# Reshaping a nanobody's interface with a DUF1870 family protein

The target was a DUF1870 family protein from Gammaproteobacteria: MSWSKLNNFELQALRKLLCLDVSEAAELIGGVTNRTWQYWEVGRNEIPCEIDYEMYGLTSLRNQLIDKSVEEVELGDLGPLRWYHMFEPKNGERKDGHIYFIDDYPACNKVHWRLHQSVLAYLFAEGGEVELDANAPLNKESYIYKWFNFLTDEQLEDAKNEEIFRQKGIID

The starting nanobody, numbered sequentially along its chain, was: EVQLVESGGGLVQTGDSLRLSCAASGSLYDFNTMAWFRQAPGKQRELVARVIVGSPAQYADFAKVRFTISRDTAKQTVYLQMSSLRPEDTAVYYCAVSDVDGSYWGQGTQVTVSS

Co-folded model of the target and the binder:
């Protein structure tokens, strides 16, 4: 079976599905200027295979997160899910590619934050059993919350969570 | 931090087989996706093979008969088995993997196929 490379319309569609602005996709996925990314989406320049692979990987991760979260809905009520706001840290470090704080998470990968929004939008739009609420209590038992803290089910079961949290900067 | 190191490249003759390895170190998570790319002199980088864990591998047309992507999960190593090599397979071969935290790319290993 041959490889089917993304065309310009498919690249744009996947970017929007992942809740990324053009500037975010250009900087964080492409490592390129907005103009360069825009030329890919309008079909003026050929999309590099690296970009095709990165979008494929993010889309695959999105599908896995959805599948696991739907599994939880089917086994029980998830309750309202926290719709996070991104804000810059007060008097903290600020870099190109910015590190942001979310209320209960001292550091944030912006691509993961956008992917989190994309998954929550799916759960809301497709299920109708899931509410989104900026003030909801954190549902720390949900797969999507645990993933947003950079852990998988298997790794959570391995009793190594403290070291992973330390490496990710969640605890000292 | 995950680091990828490719090995197994070298100079071989037309018709030979070669197995490339891509060893990951520092990985805390299982990989979701794995891939091999290549870049021949004067050409754009192109995909050779990719796989999402749990799904069949996908191959470029030139590779789907002669090349096989595989892995050893115990060693966190990705392989590309190449057979019936041809001079047009001459390239730098790169591996890439992704996990729940991000994507990682290797530095490449040279494969040269002589007539």
């Amino acid at each position: 079976m041959s490889w089917s490379k993304l065309n310009n319309f498919e690249l744009q569609a996947l970017r929007k599905l992942l809740c990324l602005d053009v500037s975010e996709a250009a900087e964080l996925i492409g490592g390129v200027t907005n103009r360069t990314w825009q030329y890919w989406e309008v079909g003026r320049n050929e999309i590099p295979c690296e970009i095709d692979y990165e979008m494929y990987g993010l889309t695959s991760l999105r599908n896995q997160l959805i599948d696991k979260s739907v599994e939880e809905v089917e086994l029980g009520d998830l309750g309202p899910l926290r719709w996070y706001h991104m804000f810059e840290p007060k008097n903290g470090e600020r870099k190109d590619g910015h590190i942001y704080f979310i209320d209960d998470y001292p550091a944030c990968n912006k691509v993961h934050w956008r992917l989190h929004q994309s998954v929550l939008a799916y759960l809301f739009a497709e299920g109708g059993e899931v509410e989104l609420d900026a003030n909801a209590p954190l549902n720390k038992e949900s797969y999507i919350y645990k993933w947003f803290n950079f852990l998988t089910d298997e790794q959570l079961e391995d009793a190594k969570n403290e070291e992973i949290f330390r490496q990710k900067g969640i605890i000292d | 931090e995950v680091q990828l190191v490719e090995s197994g490249g070298g100079l071989v003759q037309t018709g030979d087989s070669l197995r490339l390895s891509c060893a990951a170190s520092g990985s805390l998570y299982d990989f979701n996706t794995m891939a091999w790319f290549r870049q021949a002199p004067g050409k754009q980088r192109e995909l050779v093979a990719r796989v999402i864990v749990g799904s069949p591998a996908q191959y470029a047309d030139f590779a789907k008969v002669r090349f096989t992507i595989s892995r050893d999960t115990a060693k966190q190593t990705v392989y590309l088995q190449m057979s019936s090599l041809r001079p047009e397979d001459t390239a730098v071969y790169y591996c890439a993997v992704s996990d729940v935290d991000g994507s990682y790319w290797g530095q490449g290993t040279q494969v040269t196929v002589s007539s």

Every structure and binding outcome described here was computed, not measured in an experiment.

## The binding loops and the helix around target Tyr53

The first design, V53R+S98Y, pushed predicted binding upward. In the binder's CDR3, Ser98 had only grazed target Tyr53. Tyr98 lay against Tyr53, Glu54, Gly57 and Leu58 of the target helix and made a backbone hydrogen bond to Tyr53. Binder position 53, in CDR2, had no consistent contact as either valine or arginine.

Glycine leaves a hollow on a helix surface that a flat ring can cover, so Tyr98 was the likelier contributor, although the replacements were not tested separately. The binder also shifted, giving up some contacts and gaining others, including hydrogen bonds from its Asp30 to target Gln64 and from its Lys64 to target Ser2. This design became the current lead.

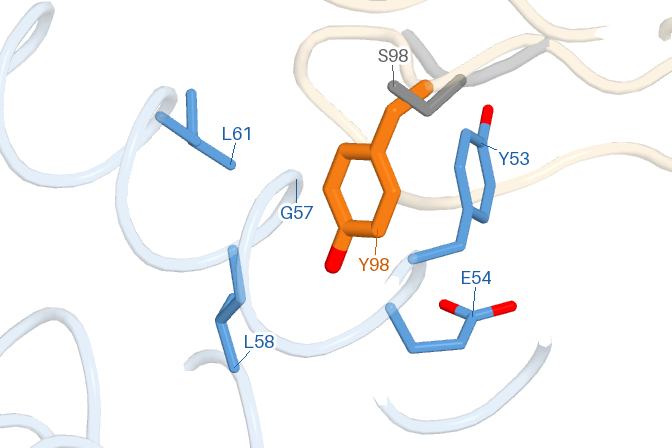
The S98Y replacement is shown with the old side chain in gray, the new one in orange, and target Tyr53, Glu54, Gly57, Leu58 and Leu61 in blue. Only one of the repeated predictions is pictured each time, with dashes for its possible hydrogen bonds; the text follows the consensus of the predictions, so the two can differ.

Compared with the current lead, the binder carrying S27N+Y59S showed essentially no change in predicted affinity. In CDR1, Asn27 gave up the faint contact that Ser27 had made with target Glu162. In CDR2, Tyr59 had shared a main-chain hydrogen bond with target Met1, whereas Ser59 only brushed target Ser2 and Trp3. Binder Lys64 also lost its bond to target Ser2, suggesting that these bonds to the target's N-terminus contributed little. Neither replacement was kept.

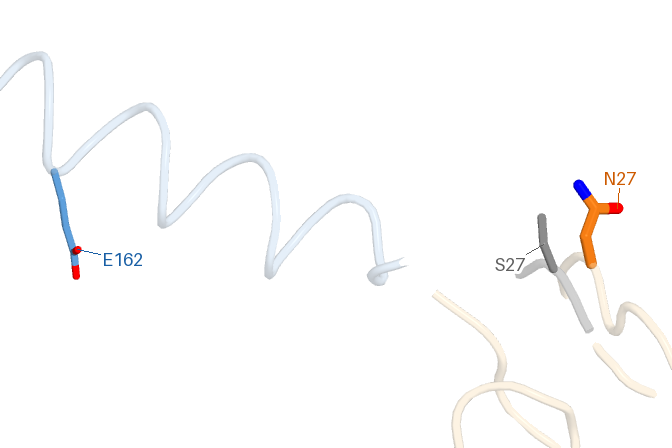
The S27N replacement is shown with target Glu162.

Y98Q+D101P weakened modelled binding to the target. Of the helix surface that binder Tyr98 had covered, Gln98 retained only target Gly57. Binder Asp101 had made a backbone hydrogen bond to target His112, while Pro101 merely skimmed target Phe150. The binder moved, and its Ile52 came away from target Tyr56. Losing the broad ring could account for the decline, as could proline, which restricts the backbone and lacks an amide hydrogen. The lead was retained.

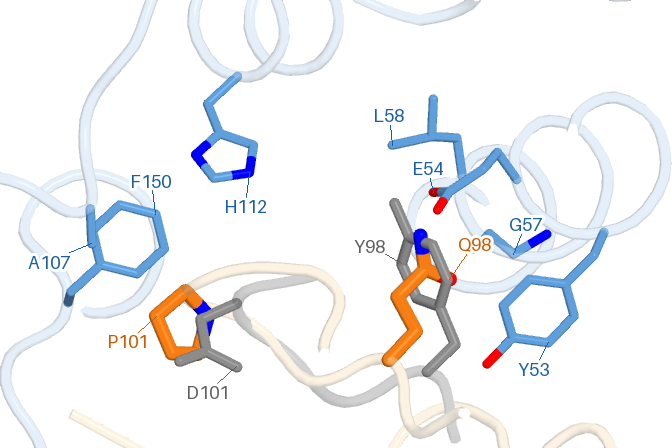
Y98Q+D101P is shown with target residues including Tyr53, Gly57, His112 and Phe150.

Within the binder, Q58I+Y98R sharply decreased predicted affinity. On paper the new contacts looked attractive. In CDR2, Ile58 reached target Met1 as well as Trp3, and in CDR3, Arg98 formed a salt bridge with target Glu54. However, Arg98 no longer covered target Gly57, and the binder settled differently. Its Phe31 gained packing, but its Arg50 lost a salt bridge to target Asp52 and its Ile52 left target Tyr56. A new charge pair was perhaps a poor trade for the tyrosine's fit, and the design was dropped.

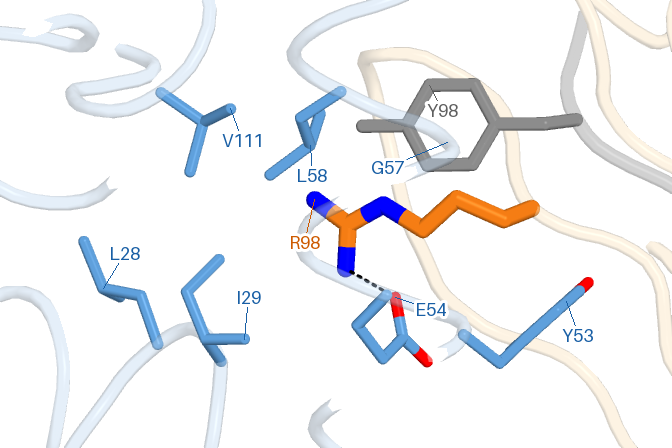
Y98R is shown with target residues including Tyr53, Glu54, Gly57 and Leu58.

The binder was next changed by N32D+V97K, and predicted binding was impaired. In CDR1, Asn32 had rested against target Ser60 and hydrogen-bonded to it, but Asp32 held no lasting contact. In CDR3, Lys97 lost the backbone hydrogen bond that Val97 had made to target Tyr53, and the pose moved. Aspartate lacks asparagine's donor group, and a long, charged lysine may have displaced the backbone, so either could have been responsible. Both were discarded.

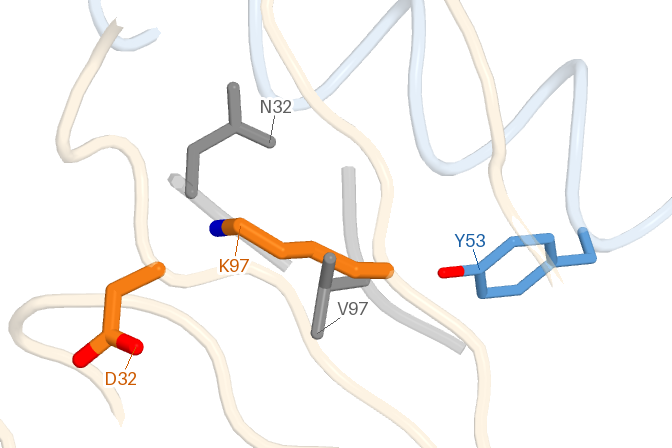
N32D+V97K is shown with target Tyr53, with the old binder laid onto the new pose.

## Contacts along CDR1 and CDR3

The S27Y+G102E variant showed greatly reduced binding in the prediction. In the current lead, binder Ser27 and Gly102 had made only glancing contact with target Glu162 and His112, respectively. The variant could not be placed reliably on the target, so its contacts offered no explanation. Glycine allows backbone shapes that other residues resist, and CDR3 may have depended on that freedom. The lead stayed as it was.

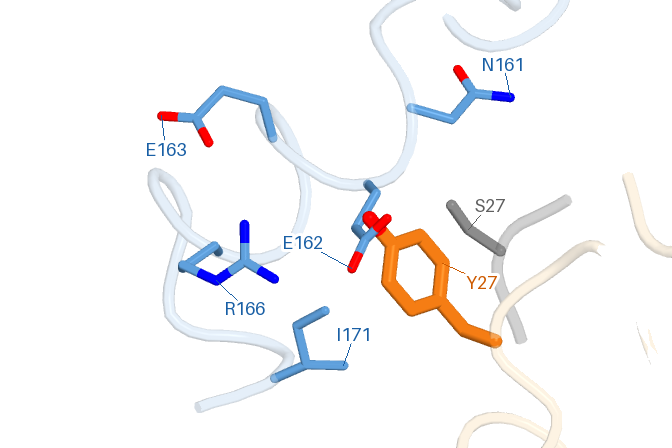
S27Y is shown laid onto the earlier design's pose, near target Asn161, Glu162, Glu163, Arg166 and Ile171.

D99N+V100I basically moved predicted binding nowhere. Binder Asn99 grazed target Leu61 just as Asp99 had. Binder Ile100 kept the backbone hydrogen bond to target Trp147 but lost the valine's packing against target Leu61 and Phe165. This suggested that the charge at binder position 99 was dispensable and that position 100 could accept another branched hydrophobic residue. The pair was not carried forward.

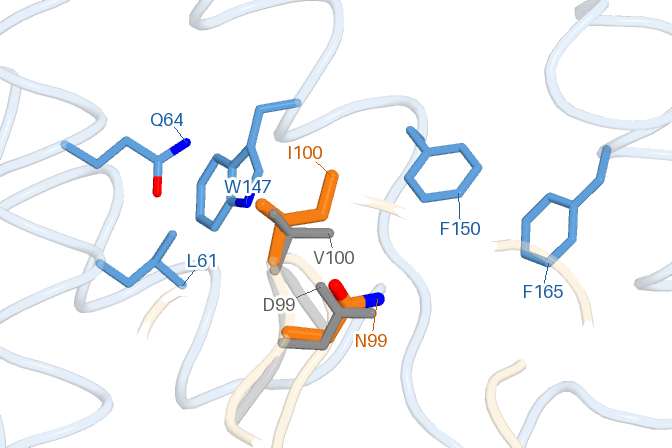
D99N+V100I is shown with target Leu61, Gln64, Trp147, Phe150 and Phe165.

Relative to the current lead, the binder carrying S27E+G102N showed a large loss of computed affinity. Both positions lost their light contacts, with target Glu162 and His112 respectively, and the binder shifted. The bond from binder Asp30 to target Gln64 disappeared too, but the previous design had lost it without penalty, so the contacts did not explain a drop this large. Both designs that removed Gly102 had fared badly, which pointed toward the glycine, although both also replaced Ser27. This one was likewise set aside.

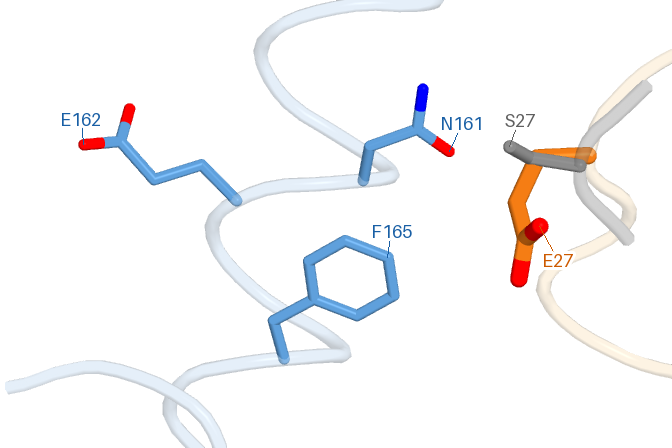
S27E is shown with target Asn161, Glu162 and Phe165.

V97I+Y98D severely weakened predicted binding. Binder Val97 and Tyr98 had both made backbone hydrogen bonds to target Tyr53, and no dependable model of the new complex emerged. Valine to isoleucine is a modest change, whereas Asp98 removed the ring and would have put a negative charge near target Glu54. The aspartate was therefore the more plausible cause, but neither replacement was kept.

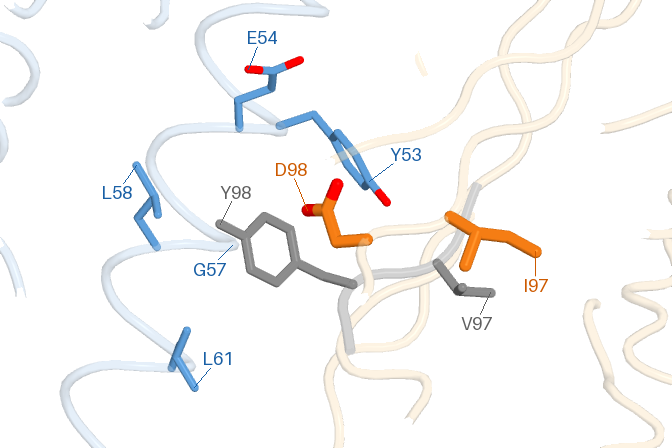
V97I+Y98D is shown with target Tyr53, Glu54, Gly57, Leu58 and Leu61.

Within the binder's CDR1, Y29E+M34I did not appreciably alter expected affinity. Tyr29 had leaned on target Phe150 and Ile171, and Met34 had just reached target Tyr53. Neither Glu29 nor Ile34 maintained a contact. An aromatic contact can look valuable yet add little, as this one near the target's C-terminal end apparently did. The lead was unchanged.

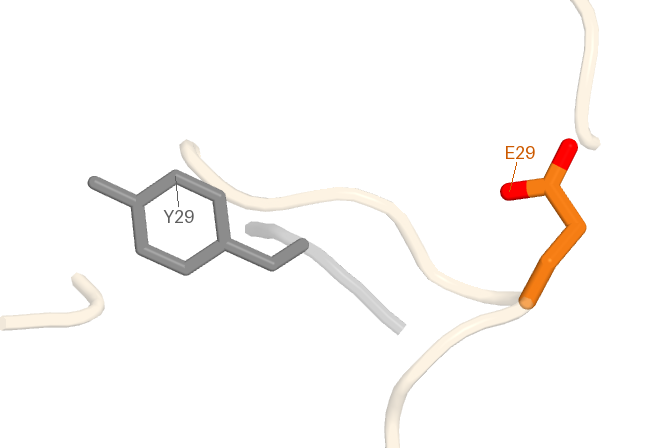
Y29E is shown with the old binder laid onto the new pose and no target residue close enough to draw.

When the binder was changed by D30N+V100D, a severe impairment of predicted binding followed. Binder Asp30 had hydrogen-bonded to target Gln64, and binder Val100 had sat against target Leu61 and Phe165. The variant's placement was too uncertain to read new contacts. Since both isoleucine at position 100 and the loss of the Asp30 bond had been tolerated, the likelier problem was a carboxylate in hydrophobic surroundings, where shedding its water is costly. The design was discarded.

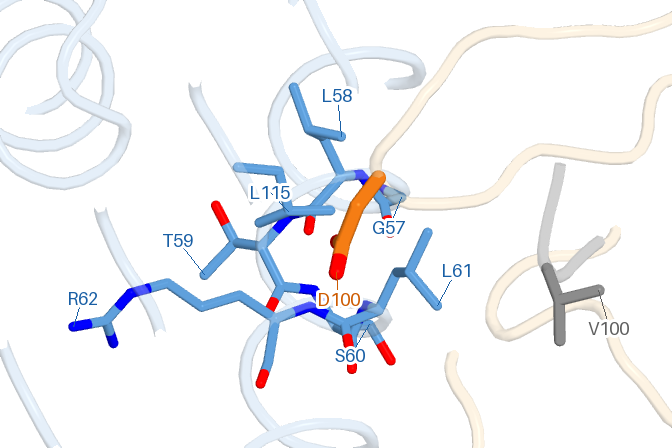
V100D is shown laid onto the earlier design's pose, with target residues including Leu58, Leu61, Arg62 and Leu115.

## Around target Glu54, Ser60 and the N-terminus

The D101W+S103D variant showed reduced binding in the model. In CDR3, Trp101 exchanged the aspartate's backbone hydrogen bond to target His112 for packing against target Trp147 and Leu156. Binder Ser103 had hydrogen-bonded to target Glu54, whereas Asp103 set one negative charge beside another. The pose changed, and repulsion may have outweighed whatever the tryptophan added. Neither replacement was adopted.

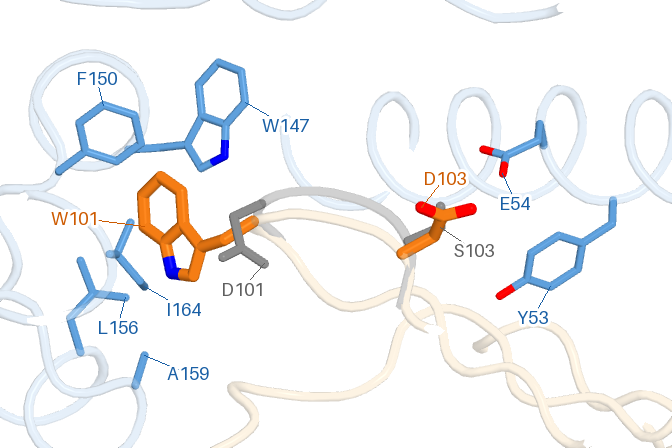
D101W+S103D is shown with target residues including Glu54, Trp147, Phe150 and Leu156.

N32R+Y59W pushed predicted binding downward. Binder Trp59 kept the main-chain hydrogen bond with target Met1 and added one with target Trp3. Binder Arg32, however, lost the asparagine's hydrogen bond and packing at target Ser60. Residues of either charge had now abandoned that contact in weaker designs, suggesting that a compact neutral amide suited the site, though each had come with a second replacement. The current lead remained in place.

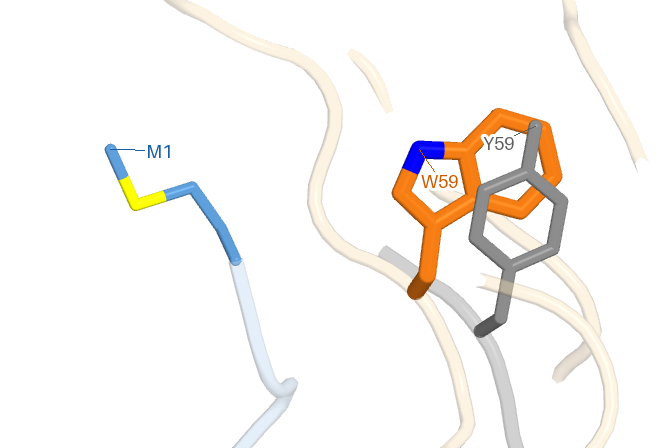
Y59W is shown with target Met1.

In comparison with the current lead, the binder carrying Y29M+S103R showed a steep loss of predicted affinity. No trustworthy pose revealed what became of binder Tyr29's contacts with target Phe150 and Ile171, or of binder Ser103's bond to target Glu54. Tyr29 had been replaced before with little effect, so suspicion fell on Arg103. Its charge should have complemented the glutamate, but the site may only have had room for something as small as serine. The pair was dropped.

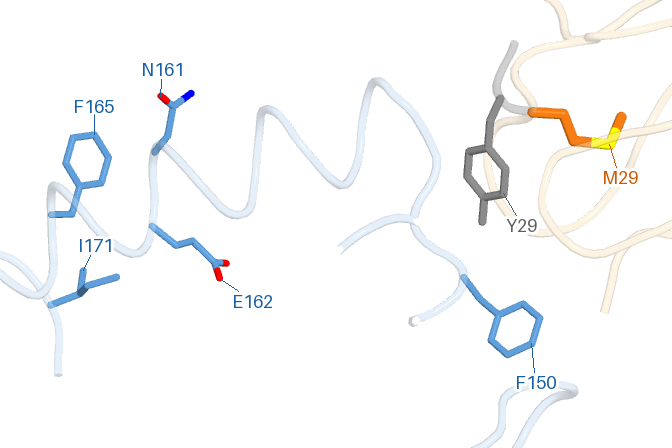
Y29M is shown with target Phe150, Asn161, Glu162, Phe165 and Ile171.

## The helix face from target Tyr53 to Leu61

A96D+Y98F greatly weakened computed binding. Binder Ala96 and Tyr98 had both packed against target Tyr53 and made backbone hydrogen bonds to it, and the variant found no well-defined position on the target. Phenylalanine preserved the ring, while Asp96 introduced a charge where a methyl group had met the target. That made Asp96 the stronger suspect, although a role for the Tyr98 hydroxyl could not be excluded. The lead was retained.

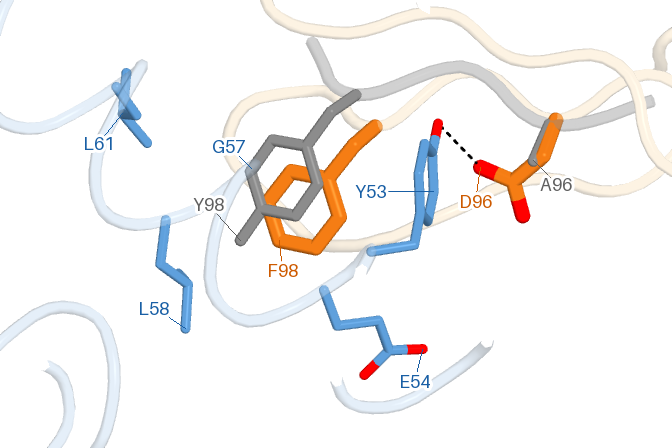
A96D+Y98F is shown with target Tyr53, Glu54, Gly57, Leu58 and Leu61.

Within the binder, T33L+A57P increased predicted affinity. In CDR1, Thr33 had packed only against target Tyr53, whereas Leu33 spanned target Tyr53, Tyr56 and Gly57. A longer nonpolar side chain plausibly suited this patch of two rings and a glycine. In CDR2, Pro57 brushed target Met1 just as Ala57 had, though it may have stiffened the loop.

Elsewhere, target Lys160 gained a salt bridge with binder Asp101 and a hydrogen bond with binder Tyr104. Neither replacement could be credited alone, and both passed into the new current lead.

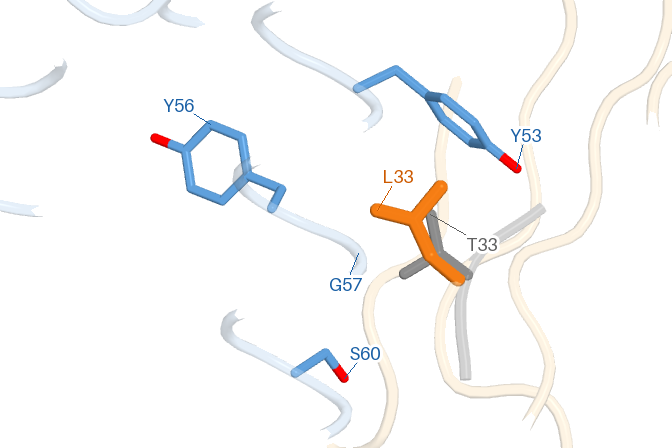
T33L is shown with target Tyr53, Tyr56, Gly57 and Ser60.

That binder was then changed by S55Q+D99L, and predicted binding was enhanced. The replaced residues' own contacts did not explain why. Position 55 in CDR2 had no persistent contact before or after, and Leu99 in CDR3 touched target Leu61 as lightly as Asp99 had.

The differences lay elsewhere. Binder Asn32 gained hydrogen bonds to target Ser60 and the backbone of target Leu61, and binder Pro56 settled against target Met1. The links to target Lys160 were lost, as was the bond from binder Asp30 to target Gln64. A subtle adjustment of the loops may have been responsible, and both replacements were kept.

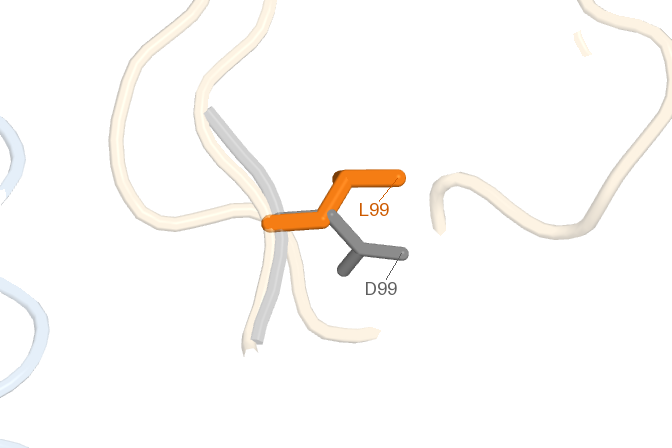
D99L is shown with no target residue close enough to draw.

## The interface as a whole

The best design carried T33L+V53R+S55Q+A57P+S98Y+D99L. Its interface was modelled with confidence, and it was predicted to bind far better than the starting nanobody.

Its sequence was: EVQLVESGGGLVQTGDSLRLSCAASGSLYDFNLMAWFRQAPGKQRELVARVIRGQPPQYADFAKVRFTISRDTAKQTVYLQMSSLRPEDTAVYYCAVYLVDGSYWGQGTQVTVSS

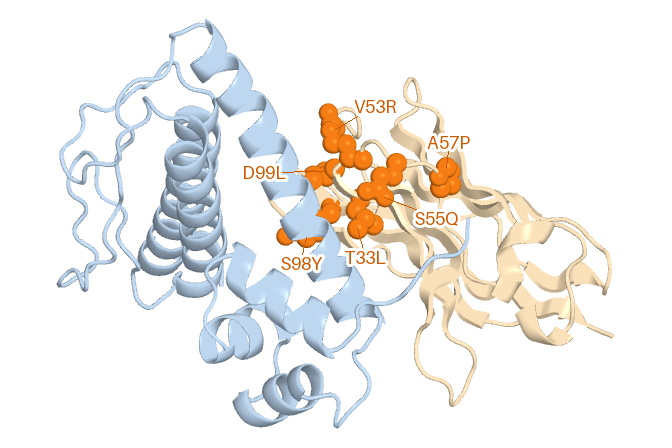
The whole final complex is shown with the target in pale blue, the binder in pale orange, and the side chains that differ from the start as orange spheres.

The predictions favored close packing along the target helix around Tyr53, Tyr56 and Gly57. On the binder, that meant tyrosine at 98, a nonpolar leucine at 33, a small alanine at 96 and valine at 97. Binder Phe37 and Trp105 also packed against target Tyr53, while binder Arg45 and Arg50 formed salt bridges with target Glu50 and Asp52, respectively, although these residues were never varied.

Around that core, the favored binder had a neutral amide at 32 for target Ser60, a small hydroxyl at 103 for target Glu54, a branched hydrophobic residue at 100 and glycine at 102. Binder positions 29, 59 and 99 appeared more forgiving.

The predictions disfavored designs that removed Tyr98 or Gly102 from the binder, or put a charge at its positions 32, 96, 97, 98, 100 or 103, even when an opposite charge lay nearby on the target. Because replacements always came in pairs, these preferences remained inferences, but together they favored a snug, uncharged fit to the helix over additional charge pairs.